# Redesigning an antibody Fv against a propionate catabolism activator domain from *Streptococcus sobrinus*

A glutamate on a β-strand gives this site its character. It is flanked by polar backbone and sits one residue away from a strand aspartate, so the surface is acidic, with a greasy patch close by. The target is the signal transduction response regulator propionate catabolism activator N-terminal domain-containing protein from *Streptococcus sobrinus*. The binder is an antibody Fv, with heavy chain HC and light chain LC, each numbered sequentially from its first residue.

Everything here, structures and binding effects alike, was computed; nothing was measured.

Target sequence: MMPTVKVLGIAPYRELQQSMSEVSKQFPDIEIDTCLANLDSAKEIVKSVSPHQYDAILSRGGTADLIKDMINIPVIDVSISL

Starting design: VH: EVQLVESGGVLVKPGGSLKLSCAASGFRFRFYDMSWVRQTPEKRLEWVATISRDGSETYYTDDVKGRFTVSRDNARNNLFLQMSHLRSEDTGIYYCSRLIFPDVFDFWGRGTTLTVSS VL: DIQMTQSPTSLSVSVGETVTITCRISENIENILAWYQQKEGKSPQLLVYAASFLNDGVPSRFSGSGSGTQYSLKINSLQSEDFGNYYCQHYYDYPYTFGGGTKVEIK

The predicted pose of the binder on its target:
């Protein structure tokens, strides 16, 4: 049985939050919980992230850079260029 | 939509045993830690037990250690609470709840009522 | 165990008033605190997590604040659907514990 992959998505605005939720549907072994947070509030959220609960954090740009030094689990930066 | 439906609560005499069930639907159950939380007749809320999404880790409040066992069936989307050596202070409404980041109870079932009385 | 002291135990208020409920904690929980609402005859519902983050769908008249050992839930311009019981809860360490509850009722 394949292990489940649980991801926390930190989105600065609702459209990105919704996109993260839609990605979850494309992958049967991945689930993404999302929250709306900016740079400062993302730091508060990361304080309570447990390595047992989440395998990775999905974030964008400056927020990803900010939090990756605060935590021991992978932070994946989502490209915003189109 | 997320739904959690508890069942199995009845009147039981002290020292008795009972198994509660919770049927989950509307979300991918196997990805979520799950908990039991009870509410006393005085309206106090008490966390009872938590089980990890793969079932490998369980946690209990001290009052129930050795008497209660939480388990899950991810193939059938069910959460269970096996209770033994029931006491009058176990009386209450038992809620099954989904845990979401960061270990908050984001969805609660309707509850099932357990009464432990002579 | 981390002890949670919630005040007041009850409030009688009118629609349109502002309500503040306080939760005091026996140790620093670093904002790892949630607030729940329970309407009469219903299950609890999550309002606030991480001390100040509103759960999806919660009206903006609700706000959470505080740090360290003292936290508050504020309801601006209370509506008729806001009557019920309110609970704080920490999830800082096992065992998770709840405040004793605050009953908010119509004056």
């Amino acid at each position: 049985m394949m292990p489940t992959v649980k991801v926390l998505g930190i989105a600065p605005y609702r459209e990105l939050q919704q996109s993260m939720s839609e990605v979850s549907k494309q992958f049967p072994d991945i689930e993404i919980d999302t929250c709306l947070a900016n740079l400062d509030s993302a730091k508060e959220i990361v304080k309570s992230v447990s390595p047992h609960q989440y395998d990775a954090i999905l974030s964008r740009g400056g927020t990803a850079d900010l939090i990756k030094d605060m935590i021991n689990i992978p932070v994946i930066d989502v490209s915003i260029s189109l | 939509e997320v739904q959690l439906v508890e069942s199995g609560g009845v009147l039981v005499k002290p020292g008795g045993s009972l198994k509660l069930s919770c049927a989950a639907s509307g979300f991918r159950f196997r990805f979520y830690d799950m908990s039991w939380v009870r509410q006393t007749p005085e309206k106090r809320l008490e966390w009872v037990a938590t089980i990890s999404r793969d079932g490998s880790e369980t946690y209990y409040t001290d009052d129930v250690k050795g008497r209660f066992t939480v388990s899950r069936d991810n193939a059938r989307n069910n959460l269970f609470l096996q209770m033994s050596h029931l006491r009058s202070e176990d009386t209450g409404i038992y809620y099954c709840s989904r845990l979401i980041f960061p270990d908050v109870f984001d969805f609660w079932g309707r509850g099932t009522t357990l009464t432990v009385s002579s | 165990d981390i002890q949670m002291t919630q005040s007041p135990t009850s409030l009688s208020v009118s629609v349109g008033e502002t309500v503040t409920i306080t939760c005091r904690i026996s140790e620093n929980i670093e904002n790892i605190l949630a607030w729940y609402q329970q309407k009469e005859g219903k299950s609890p519902q999550l309002l606030v997590y991480a001390a100040s983050f509103l759960n999806d769908g919660v009206p903006s008249r609700f706000s959470g604040s505080g740090s360290g050992t003292q936290y508050s839930l504020k309801i601006n311009s209370l509506q008729s659907e806001d009557f019920g019981n309110y609970y704080c809860q920490h999830y800082y360490d096992y065992p998770y514990t709840f405040g004793g509850g605050t009953k908010v009722e119509i004056k």

The glutamate is Glu31. In the starting model, HC Arg28 formed a salt bridge with it, HC Tyr32 a hydrogen bond, and HC Phe31 lay against it. HC Arg53 paired with the target's Asp55, while HC Phe101 sat among Leu8, Ile45, Val49 and Tyr54. The light chain covered the helix carrying Ser41, Glu44 and Ser48. Each round below was judged against the incumbent, the best design up to that point.

## 1. HC F101L/LC E30D/LC F53V

This round changed three residues. HC Phe101, in CDR-H3, filled the greasy patch and made a backbone hydrogen bond to the target's Tyr54. LC Glu30, in CDR-L1, had no lasting contact, and LC Phe53, in CDR-L2, lay against Ser41 and Ile45.

The triple mutant was predicted to favor complex formation more than the incumbent did, and became the new incumbent. Leu101 gave up the side-chain packing but added a backbone hydrogen bond to Gln53. Asp30 formed a salt bridge with Lys47, and Val53 kept both of its predecessor's contacts. The new charge pairing may have helped, but the three mutations cannot be separated.

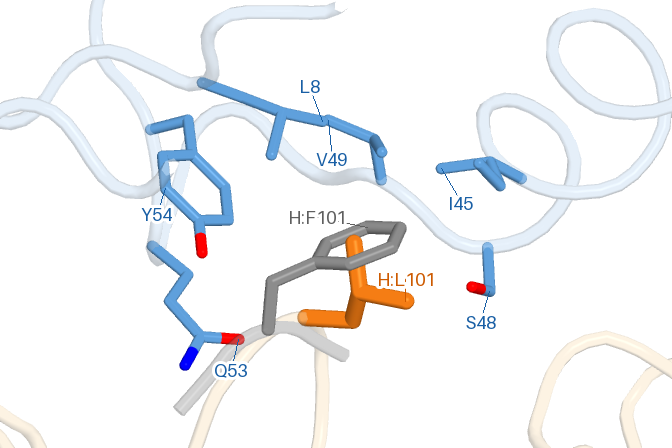
Close-up of HC F101L, with the old side chain in gray, the new one in orange and target residues, including Leu8, Ile45 and Tyr54, in blue. The close-ups each come from a single predicted structure, whose polar contacts are dashed; only those that persist from model to model count as bonds in the text.

## 2. HC R28H/HC R30N/HC Y59T

Two CDR-H1 arginines changed together with a CDR-H2 tyrosine. Arg28 held Glu31 by a salt bridge and hydrogen-bonded to Ser24 and to the backbone of Ser24, Phe27 and Ile30. Arg30 lay against Thr4 and reached the backbone of Pro28. Tyr59 had no lasting contact.

With these mutations made, the binder was expected to grip the target far more loosely than the incumbent did, so the incumbent stayed. The model gave no trustworthy placement for the variant, so there were no new contacts to read. Losing two positive charges beside an acidic surface is a plausible cause, though the mutations were not tested singly.

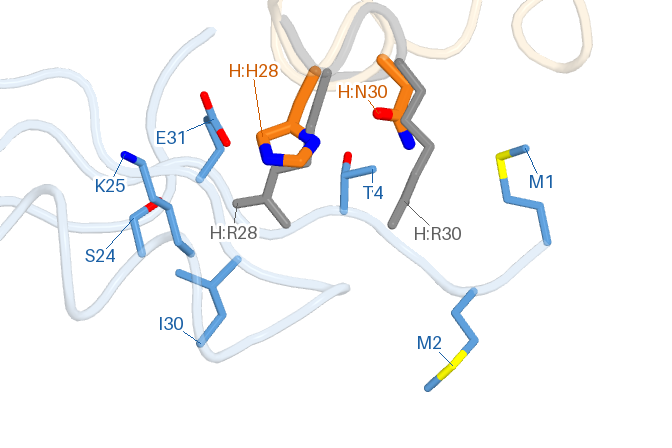
Close-up of HC R28H and HC R30N, laid onto the earlier design's pose, near the target's Thr4, Ser24 and Glu31.

## 3. HC P102S

HC Pro102, in CDR-H3, rested on the target's Ser48. This round replaced it with the smaller, polar serine.

The predicted effect on binding, judged against the incumbent, was neutral, and the mutation was not carried forward. Ser102 made only marginal contact with Ser48 and Gln53, while HC Tyr32 now lay against Lys6. The proline's packing was probably worth little by itself.

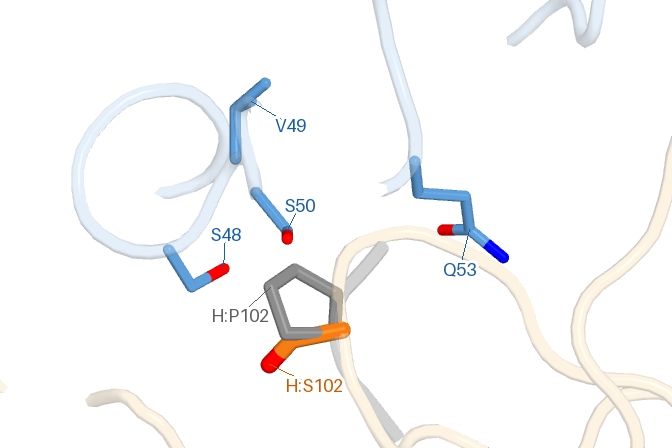
Close-up of HC P102S near the target's Ser48 and Gln53.

## 4. HC I100R/LC A50G/LC D56K

HC Ile100, in CDR-H3, grazed the target's Asp33, Gln53 and Tyr54. In CDR-L2, LC Ala50 lay against Glu44 and Ile45, and LC Asp56 hydrogen-bonded to Gln17. All three were replaced.

So here's the deal with this variant: it was predicted to bind the target much worse, and the incumbent stood. Arg100 did gain a salt bridge with Asp33 and a hydrogen bond to the backbone of Thr34. On the light chain, however, Gly50 kept only a trace of contact with Glu44, and Lys56 touched nothing lastingly. The new salt bridge evidently did not make up for the rest, but the contacts do not show which mutation did the most harm.

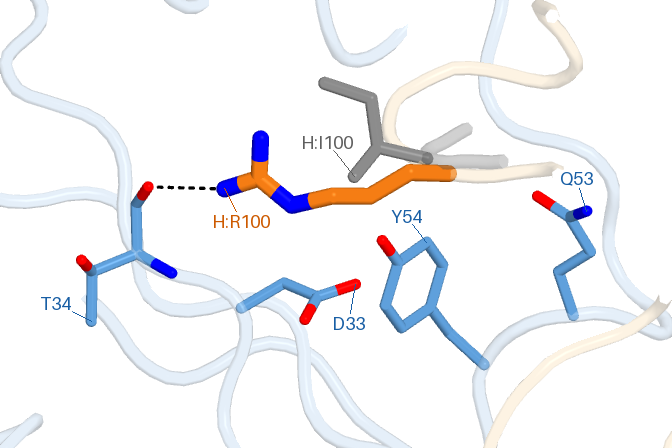
Close-up of HC I100R near the target's Asp33, Thr34, Gln53 and Tyr54.

## 5. HC F31W

HC Phe31, in CDR-H1, lay across Thr4, Lys6, Asp29, Ile30 and Glu31 of the target, with a backbone hydrogen bond to Lys6. Tryptophan kept the aromatic character but added bulk.

Against the target, the F31W variant was predicted to perform worse than the incumbent, which was retained. Trp31 kept most of these contacts and the backbone hydrogen bond, but lost Ile30. Its neighbors suffered more: Arg28 dropped its hydrogen bond to the Ser24 side chain, and Arg30 lost both Thr4 and the Pro28 backbone. The larger ring probably crowded the two arginines.

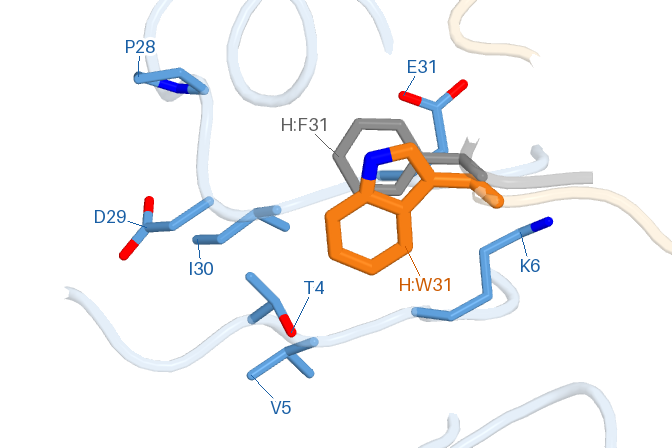
Close-up of HC F31W near the target's Thr4, Lys6, Asp29 and Glu31.

## 6. LC A50L

LC Ala50, in CDR-L2, was small enough to lie against both Glu44 and Ile45 on the target's helix. Here it alone became leucine.

Set against the incumbent, the A50L variant was predicted to be far inferior in binding, and it was dropped. Leu50 kept Ile45 but lost Glu44. Some contacts appeared, including LC Tyr49 against Cys35, while others vanished in CDR-H1, among them Arg28's hydrogen bond to the Ser24 side chain. The extra bulk was probably hard to fit between the light chain and the helix.

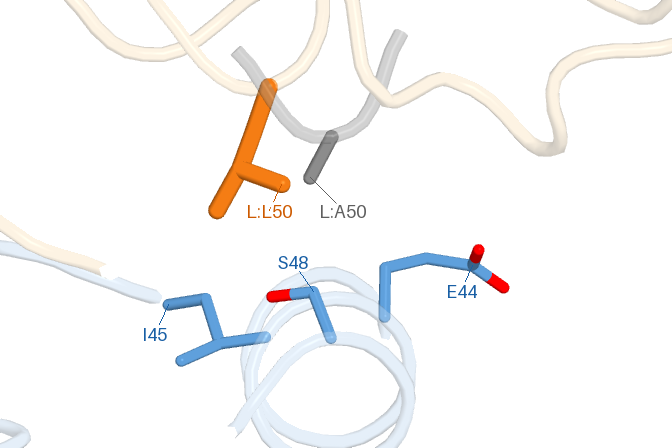
Close-up of LC A50L near the target's Glu44, Ile45 and Ser48.

## 7. HC I100D

HC Ile100 was mutated again, this time alone and to an acid. In the incumbent it still only grazed Asp33, Gln53 and Tyr54.

I100D was predicted to disfavor complex formation strongly, and the incumbent remained. The model could not place the variant reliably, so it offers no contacts to explain the fall. Repulsion between a new aspartate and the target's Asp33 is the likeliest reason.

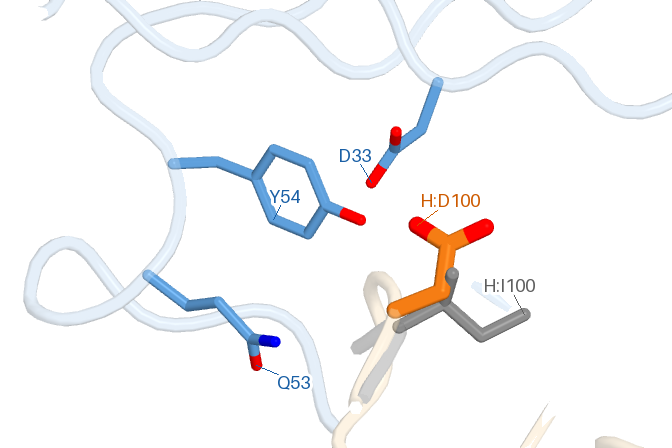
Close-up of HC I100D, laid onto the earlier design's pose, near the target's Asp33, Gln53 and Tyr54.

## 8. HC E57Y/HC P102S/HC D106S

HC Glu57, in CDR-H2, hydrogen-bonded to the target's His52. HC Pro102 rested on Ser48, and HC Asp106, farther along CDR-H3, had no lasting contact. All three changed, with P102S appearing for the second time.

With the three mutations in place, the binder was predicted to grip the target more tightly than the incumbent did, and they were carried forward. Tyr57 now lay against His52, Ser102 made a backbone hydrogen bond to Gln53, and Ser106 still touched nothing. Because P102S alone had been neutral, the gain probably needed at least one of the other two; aromatic contact with His52 is a reasonable candidate, though unproven.

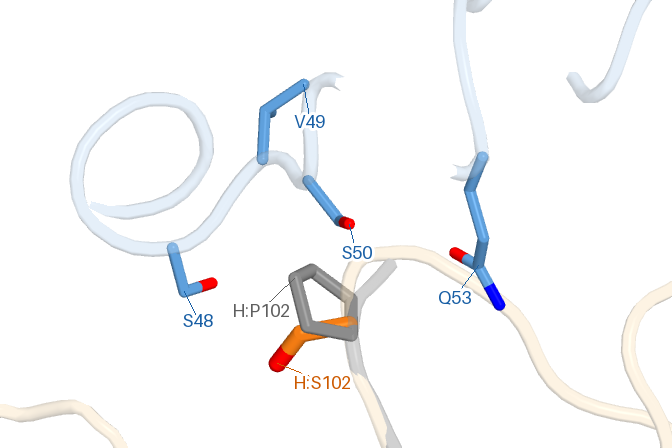
Close-up of HC P102S near the target's Ser48, Val49, Ser50 and Gln53.

## 9. HC R28W/HC Y32F/LC Y49I

HC Arg28 still held Glu31, Ser24 and several backbone positions. HC Tyr32 lay against Lys6 and Glu31 and hydrogen-bonded to Glu31 and Asp33. LC Tyr49, a framework residue, lay against Cys35 and Ile45. This round made all three more hydrophobic.

The predicted effect on binding, judged against the incumbent, was a large reduction, and nothing was kept. Trp28 only brushed Glu31, Phe32 kept its packing without the hydrogen bonds, and Ile49 made weak contact. The acidic strand had lost its charged and polar partners, which probably mattered, although the three mutations came together.

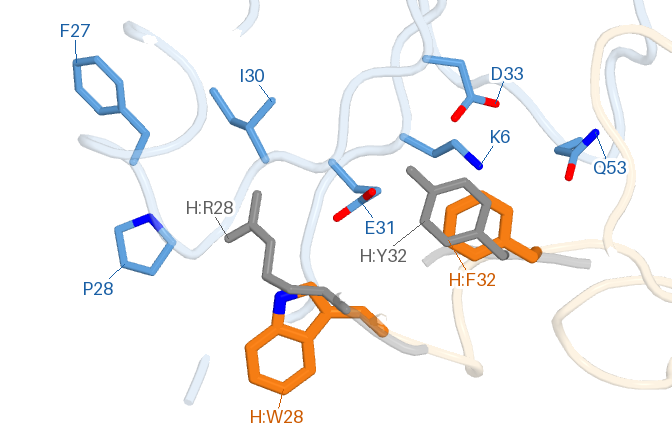
Close-up of HC R28W and HC Y32F near the target's Lys6, Glu31 and Asp33.

## 10. HC R30K/HC Y32T/HC L99Y

HC Arg30 lay against Thr4 and hydrogen-bonded to the backbone of Pro28. HC Tyr32 served Lys6, Glu31 and Asp33 as before, and HC Leu99, in CDR-H3, grazed Gln53. All three were replaced.

So here's the deal with this one: it was predicted to bind the target much worse, leaving the incumbent in place. Lys30 kept Thr4 and gained a salt bridge with Asp29, but lost the Pro28 backbone. Thr32 kept only slight contact with Lys6, and Tyr99 did no more than Leu99 had. The small threonine probably could not replace tyrosine's reach, though the others may have contributed.

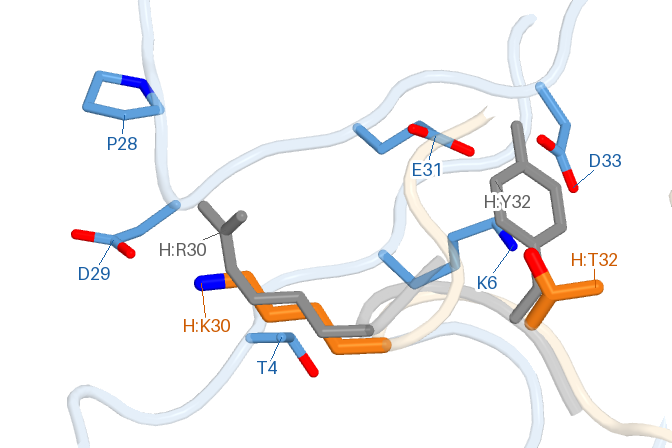
Close-up of HC R30K and HC Y32T near the target's Thr4, Lys6, Asp29 and Glu31.

## 11. HC D33H/HC L101I/LC N31S

HC Asp33, in CDR-H1, lay against Gln53. HC Leu101 lay against Leu8 and Ile45, with backbone hydrogen bonds to Gln53 and Tyr54. LC Asn31, in CDR-L1, packed against Glu44 and hydrogen-bonded to it. The round altered all three.

Against the target, this variant was predicted to perform worse than the incumbent, which was kept. His33 gained a hydrogen bond to the backbone of His52, but Ile101 lost the backbone bond to Gln53, and Ser31 kept only its hydrogen bond to Glu44. These small losses may add up; the contacts do not single out one mutation.

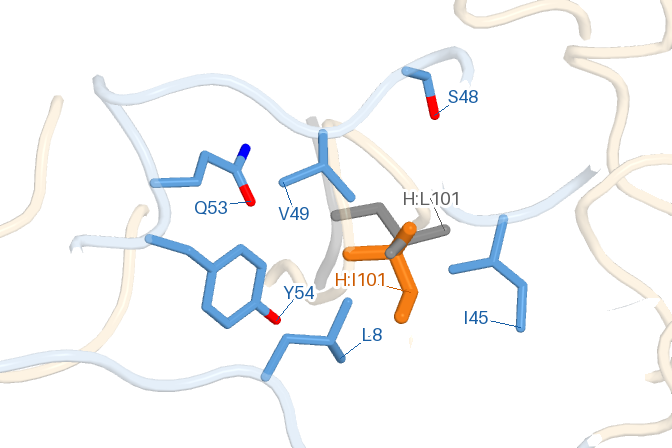
Close-up of HC L101I near the target's Leu8, Ile45, Gln53 and Tyr54.

## 12. HC I100F

HC Ile100, still only grazing Asp33, Gln53 and Tyr54, was replaced by phenylalanine with nothing else altered.

Set against the incumbent, the I100F variant was predicted to be superior in binding, and it became the new incumbent. Phe100 lay firmly against Leu8, Asp33 and Cys35. Ser102 gained a hydrogen bond to the backbone of Ser48, and Leu101 exchanged its backbone bond to Gln53 for one to Ser50. The larger, aromatic side chain probably covered greasy surface that isoleucine had left exposed.

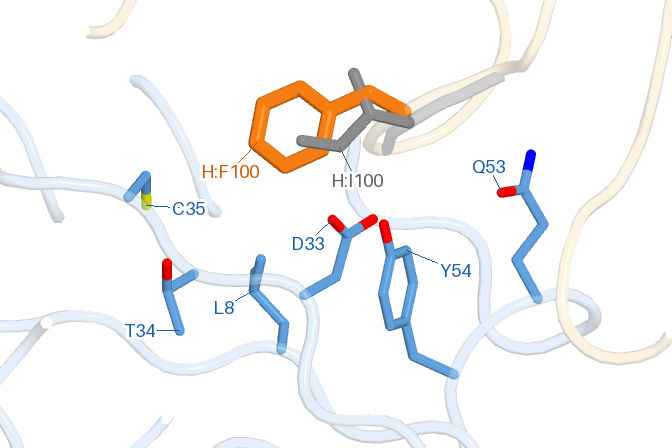
Close-up of HC I100F near the target's Leu8, Asp33 and Cys35.

## 13. LC N55H

LC Asn55, in CDR-L2, had no lasting contact with the target. It was changed to histidine.

N55H was predicted to leave complex formation unaffected, and the incumbent was kept. His55 made no lasting contact either, which fits a position away from the interface.

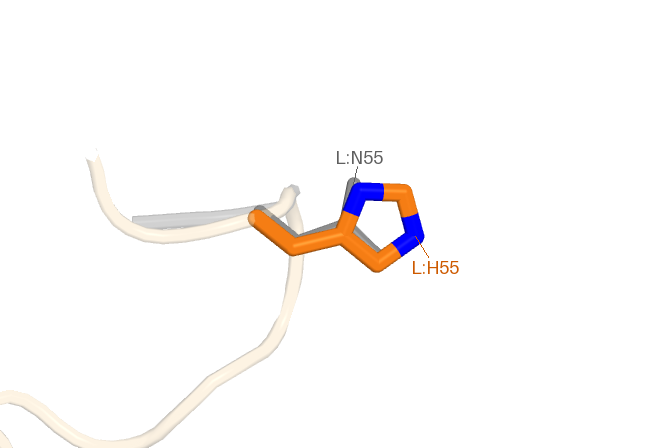
Close-up of LC N55H, with no target residue close enough to be drawn.

## 14. HC Y57E/HC L99I/HC F100I

Two of these mutations restored earlier residues: glutamate at HC 57, where tyrosine lay against His52, and isoleucine at HC 100, where phenylalanine covered Leu8, Asp33 and Cys35. The third changed HC Leu99, which grazed Asp33 and Gln53.

With these mutations made, the binder was predicted to grip the target more loosely than the incumbent did, and none was kept. Glu57 and Ile99 made only slight contacts, and Ile100 went back to grazing Asp33, Gln53 and Tyr54. Losing the aromatic surface at HC 100 probably accounts for part of the drop, in keeping with the single mutation there.

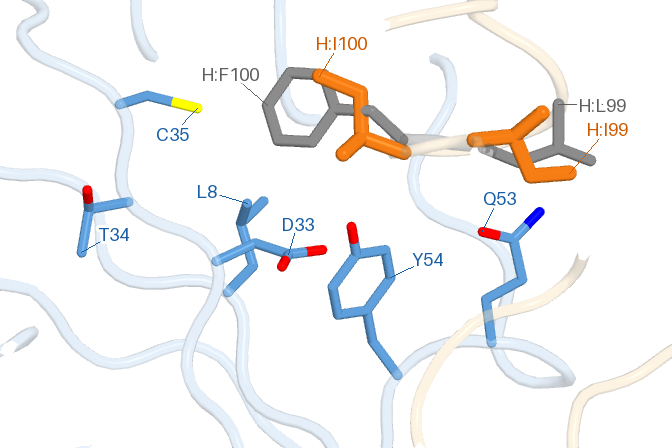
Close-up of HC F100I and HC L99I near the target's Leu8, Asp33 and Cys35.

## 15. HC G55S/LC I32K/LC D93K

LC Ile32, in CDR-L1, lay against the target's Ser48. HC Gly55, in CDR-H2, and LC Asp93, in CDR-L3, had no lasting contacts. All three were replaced.

The predicted effect on binding, judged against the incumbent, was neutral, so the incumbent held. Lys32 only skimmed Lys47 and Ser48, and LC Asp30 no longer packed against Lys47. In partial exchange, HC Leu101 moved against Ser48 and LC Tyr91 hydrogen-bonded to it. The isoleucine's contact was probably replaceable.

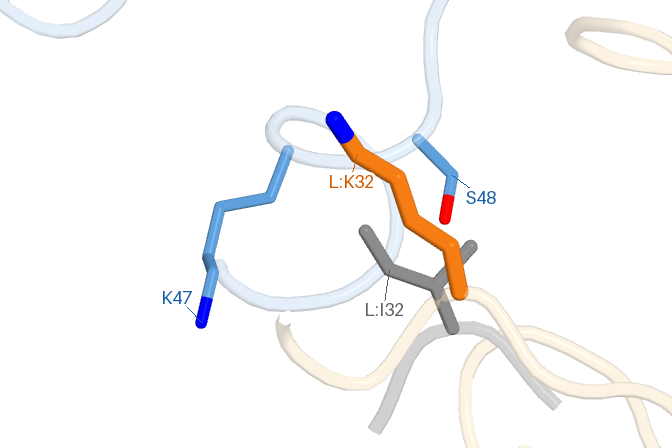
Close-up of LC I32K near the target's Lys47 and Ser48.

## 16. HC D103P

HC Asp103 sits in CDR-H3 just beyond the contacting residues and had no lasting contact itself. This round made it proline.

Against the target, the D103P variant was predicted to perform on par with the incumbent, which stayed. Pro103 touched nothing. HC Phe31 lost Val5 and Leu101 lost its backbone bond to Ser50, changes that apparently carried little weight.

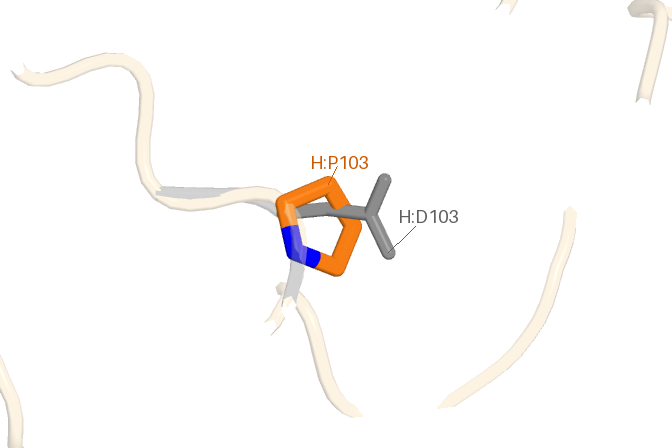
Close-up of HC D103P, with no target residue close enough to be drawn.

## 17. LC D93K

LC Asp93, without lasting contact, was changed to lysine once more, now by itself.

So here's the deal with the D93K variant: it was predicted to bind the target about the same, and the incumbent stayed. Lys93 also found no partner. HC Tyr57 lost its contact with His52, without a visible cost. Reversing the charge here probably mattered little because the side chain sits away from the target.

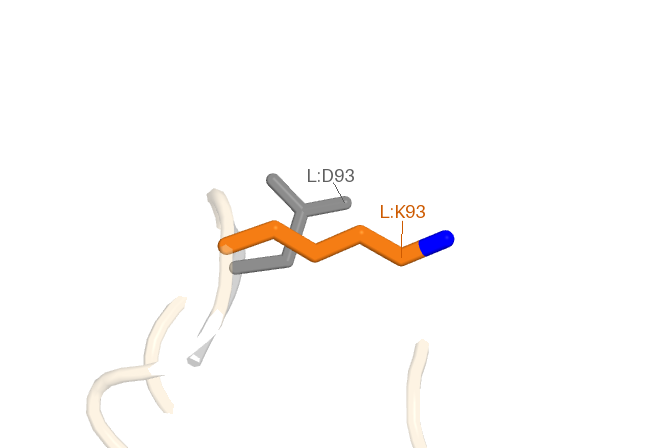
Close-up of LC D93K, with no target residue close enough to be drawn.

## 18. LC I29V

LC Ile29, in CDR-L1, had no lasting contact. Valine trimmed it slightly.

Set against the incumbent, the I29V variant was predicted to be indistinguishable in binding, and it was not adopted. Val29 also stayed clear of the target, as expected for a small change between similar side chains.

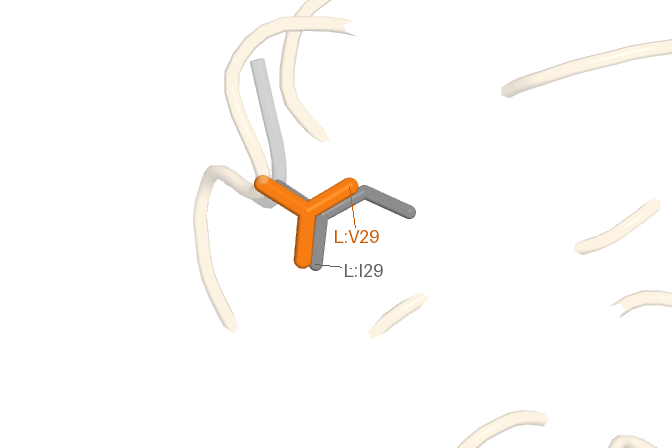
Close-up of LC I29V, with no target residue close enough to be drawn.

## The final design

The best design was therefore the one reached with I100F. It carries HC E57Y, I100F, F101L, P102S and D106S with LC E30D and F53V, and was predicted to bind far better than the starting design.

Final design: VH: EVQLVESGGVLVKPGGSLKLSCAASGFRFRFYDMSWVRQTPEKRLEWVATISRDGSYTYYTDDVKGRFTVSRDNARNNLFLQMSHLRSEDTGIYYCSRLFLSDVFSFWGRGTTLTVSS VL: DIQMTQSPTSLSVSVGETVTITCRISENIDNILAWYQQKEGKSPQLLVYAASVLNDGVPSRFSGSGSGTQYSLKINSLQSEDFGNYYCQHYYDYPYTFGGGTKVEIK

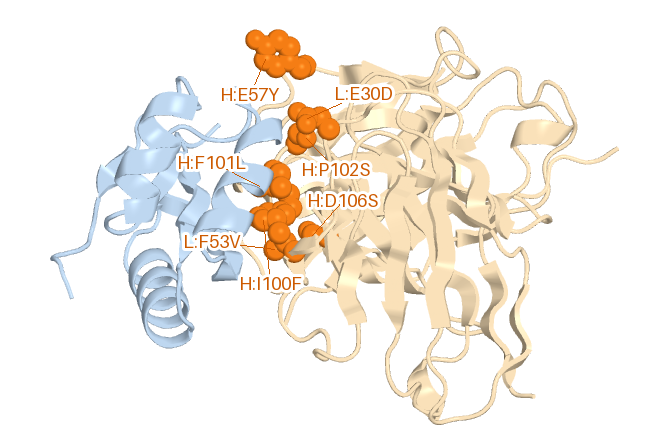
The whole final complex, with the target in pale blue, the binder in pale orange and the side chains that differ from the start as orange spheres.

## What this target wants from a binder

The predictions favor a positively charged and polar CDR-H1 over the acidic strand. Arginine at HC 28 answers Glu31, and variants with histidine or tryptophan there fell sharply, though always alongside other mutations. The same caution covers arginine at HC 30 and tyrosine at HC 32. Phenylalanine suits HC 31; tryptophan, tested alone, was worse. HC Arg53, never varied, pairs with Asp55.

In CDR-H3, HC 100 is the clearest lesson. It wants a large aromatic side chain against Leu8 and Cys35: phenylalanine beat isoleucine, and aspartate, beside the target's Asp33, was far worse. Arginine there formed a salt bridge, yet its combination failed. Leucine served well at HC 101, while HC 102 accepted proline or serine. Tyrosine at HC 57 is favored only provisionally.

On the light chain, LC 50 should stay small but not vanish: leucine alone was far worse, and glycine appeared in a failed combination. Aspartate at LC 30 offers Lys47 a partner, again without isolated proof. LC 32 seems tolerant, and LC 29, 55 and 93 and HC 103 look free for other uses. Above all, the predictions advise against acids facing Asp33, added bulk at LC 50, and giving up the CDR-H1 arginines.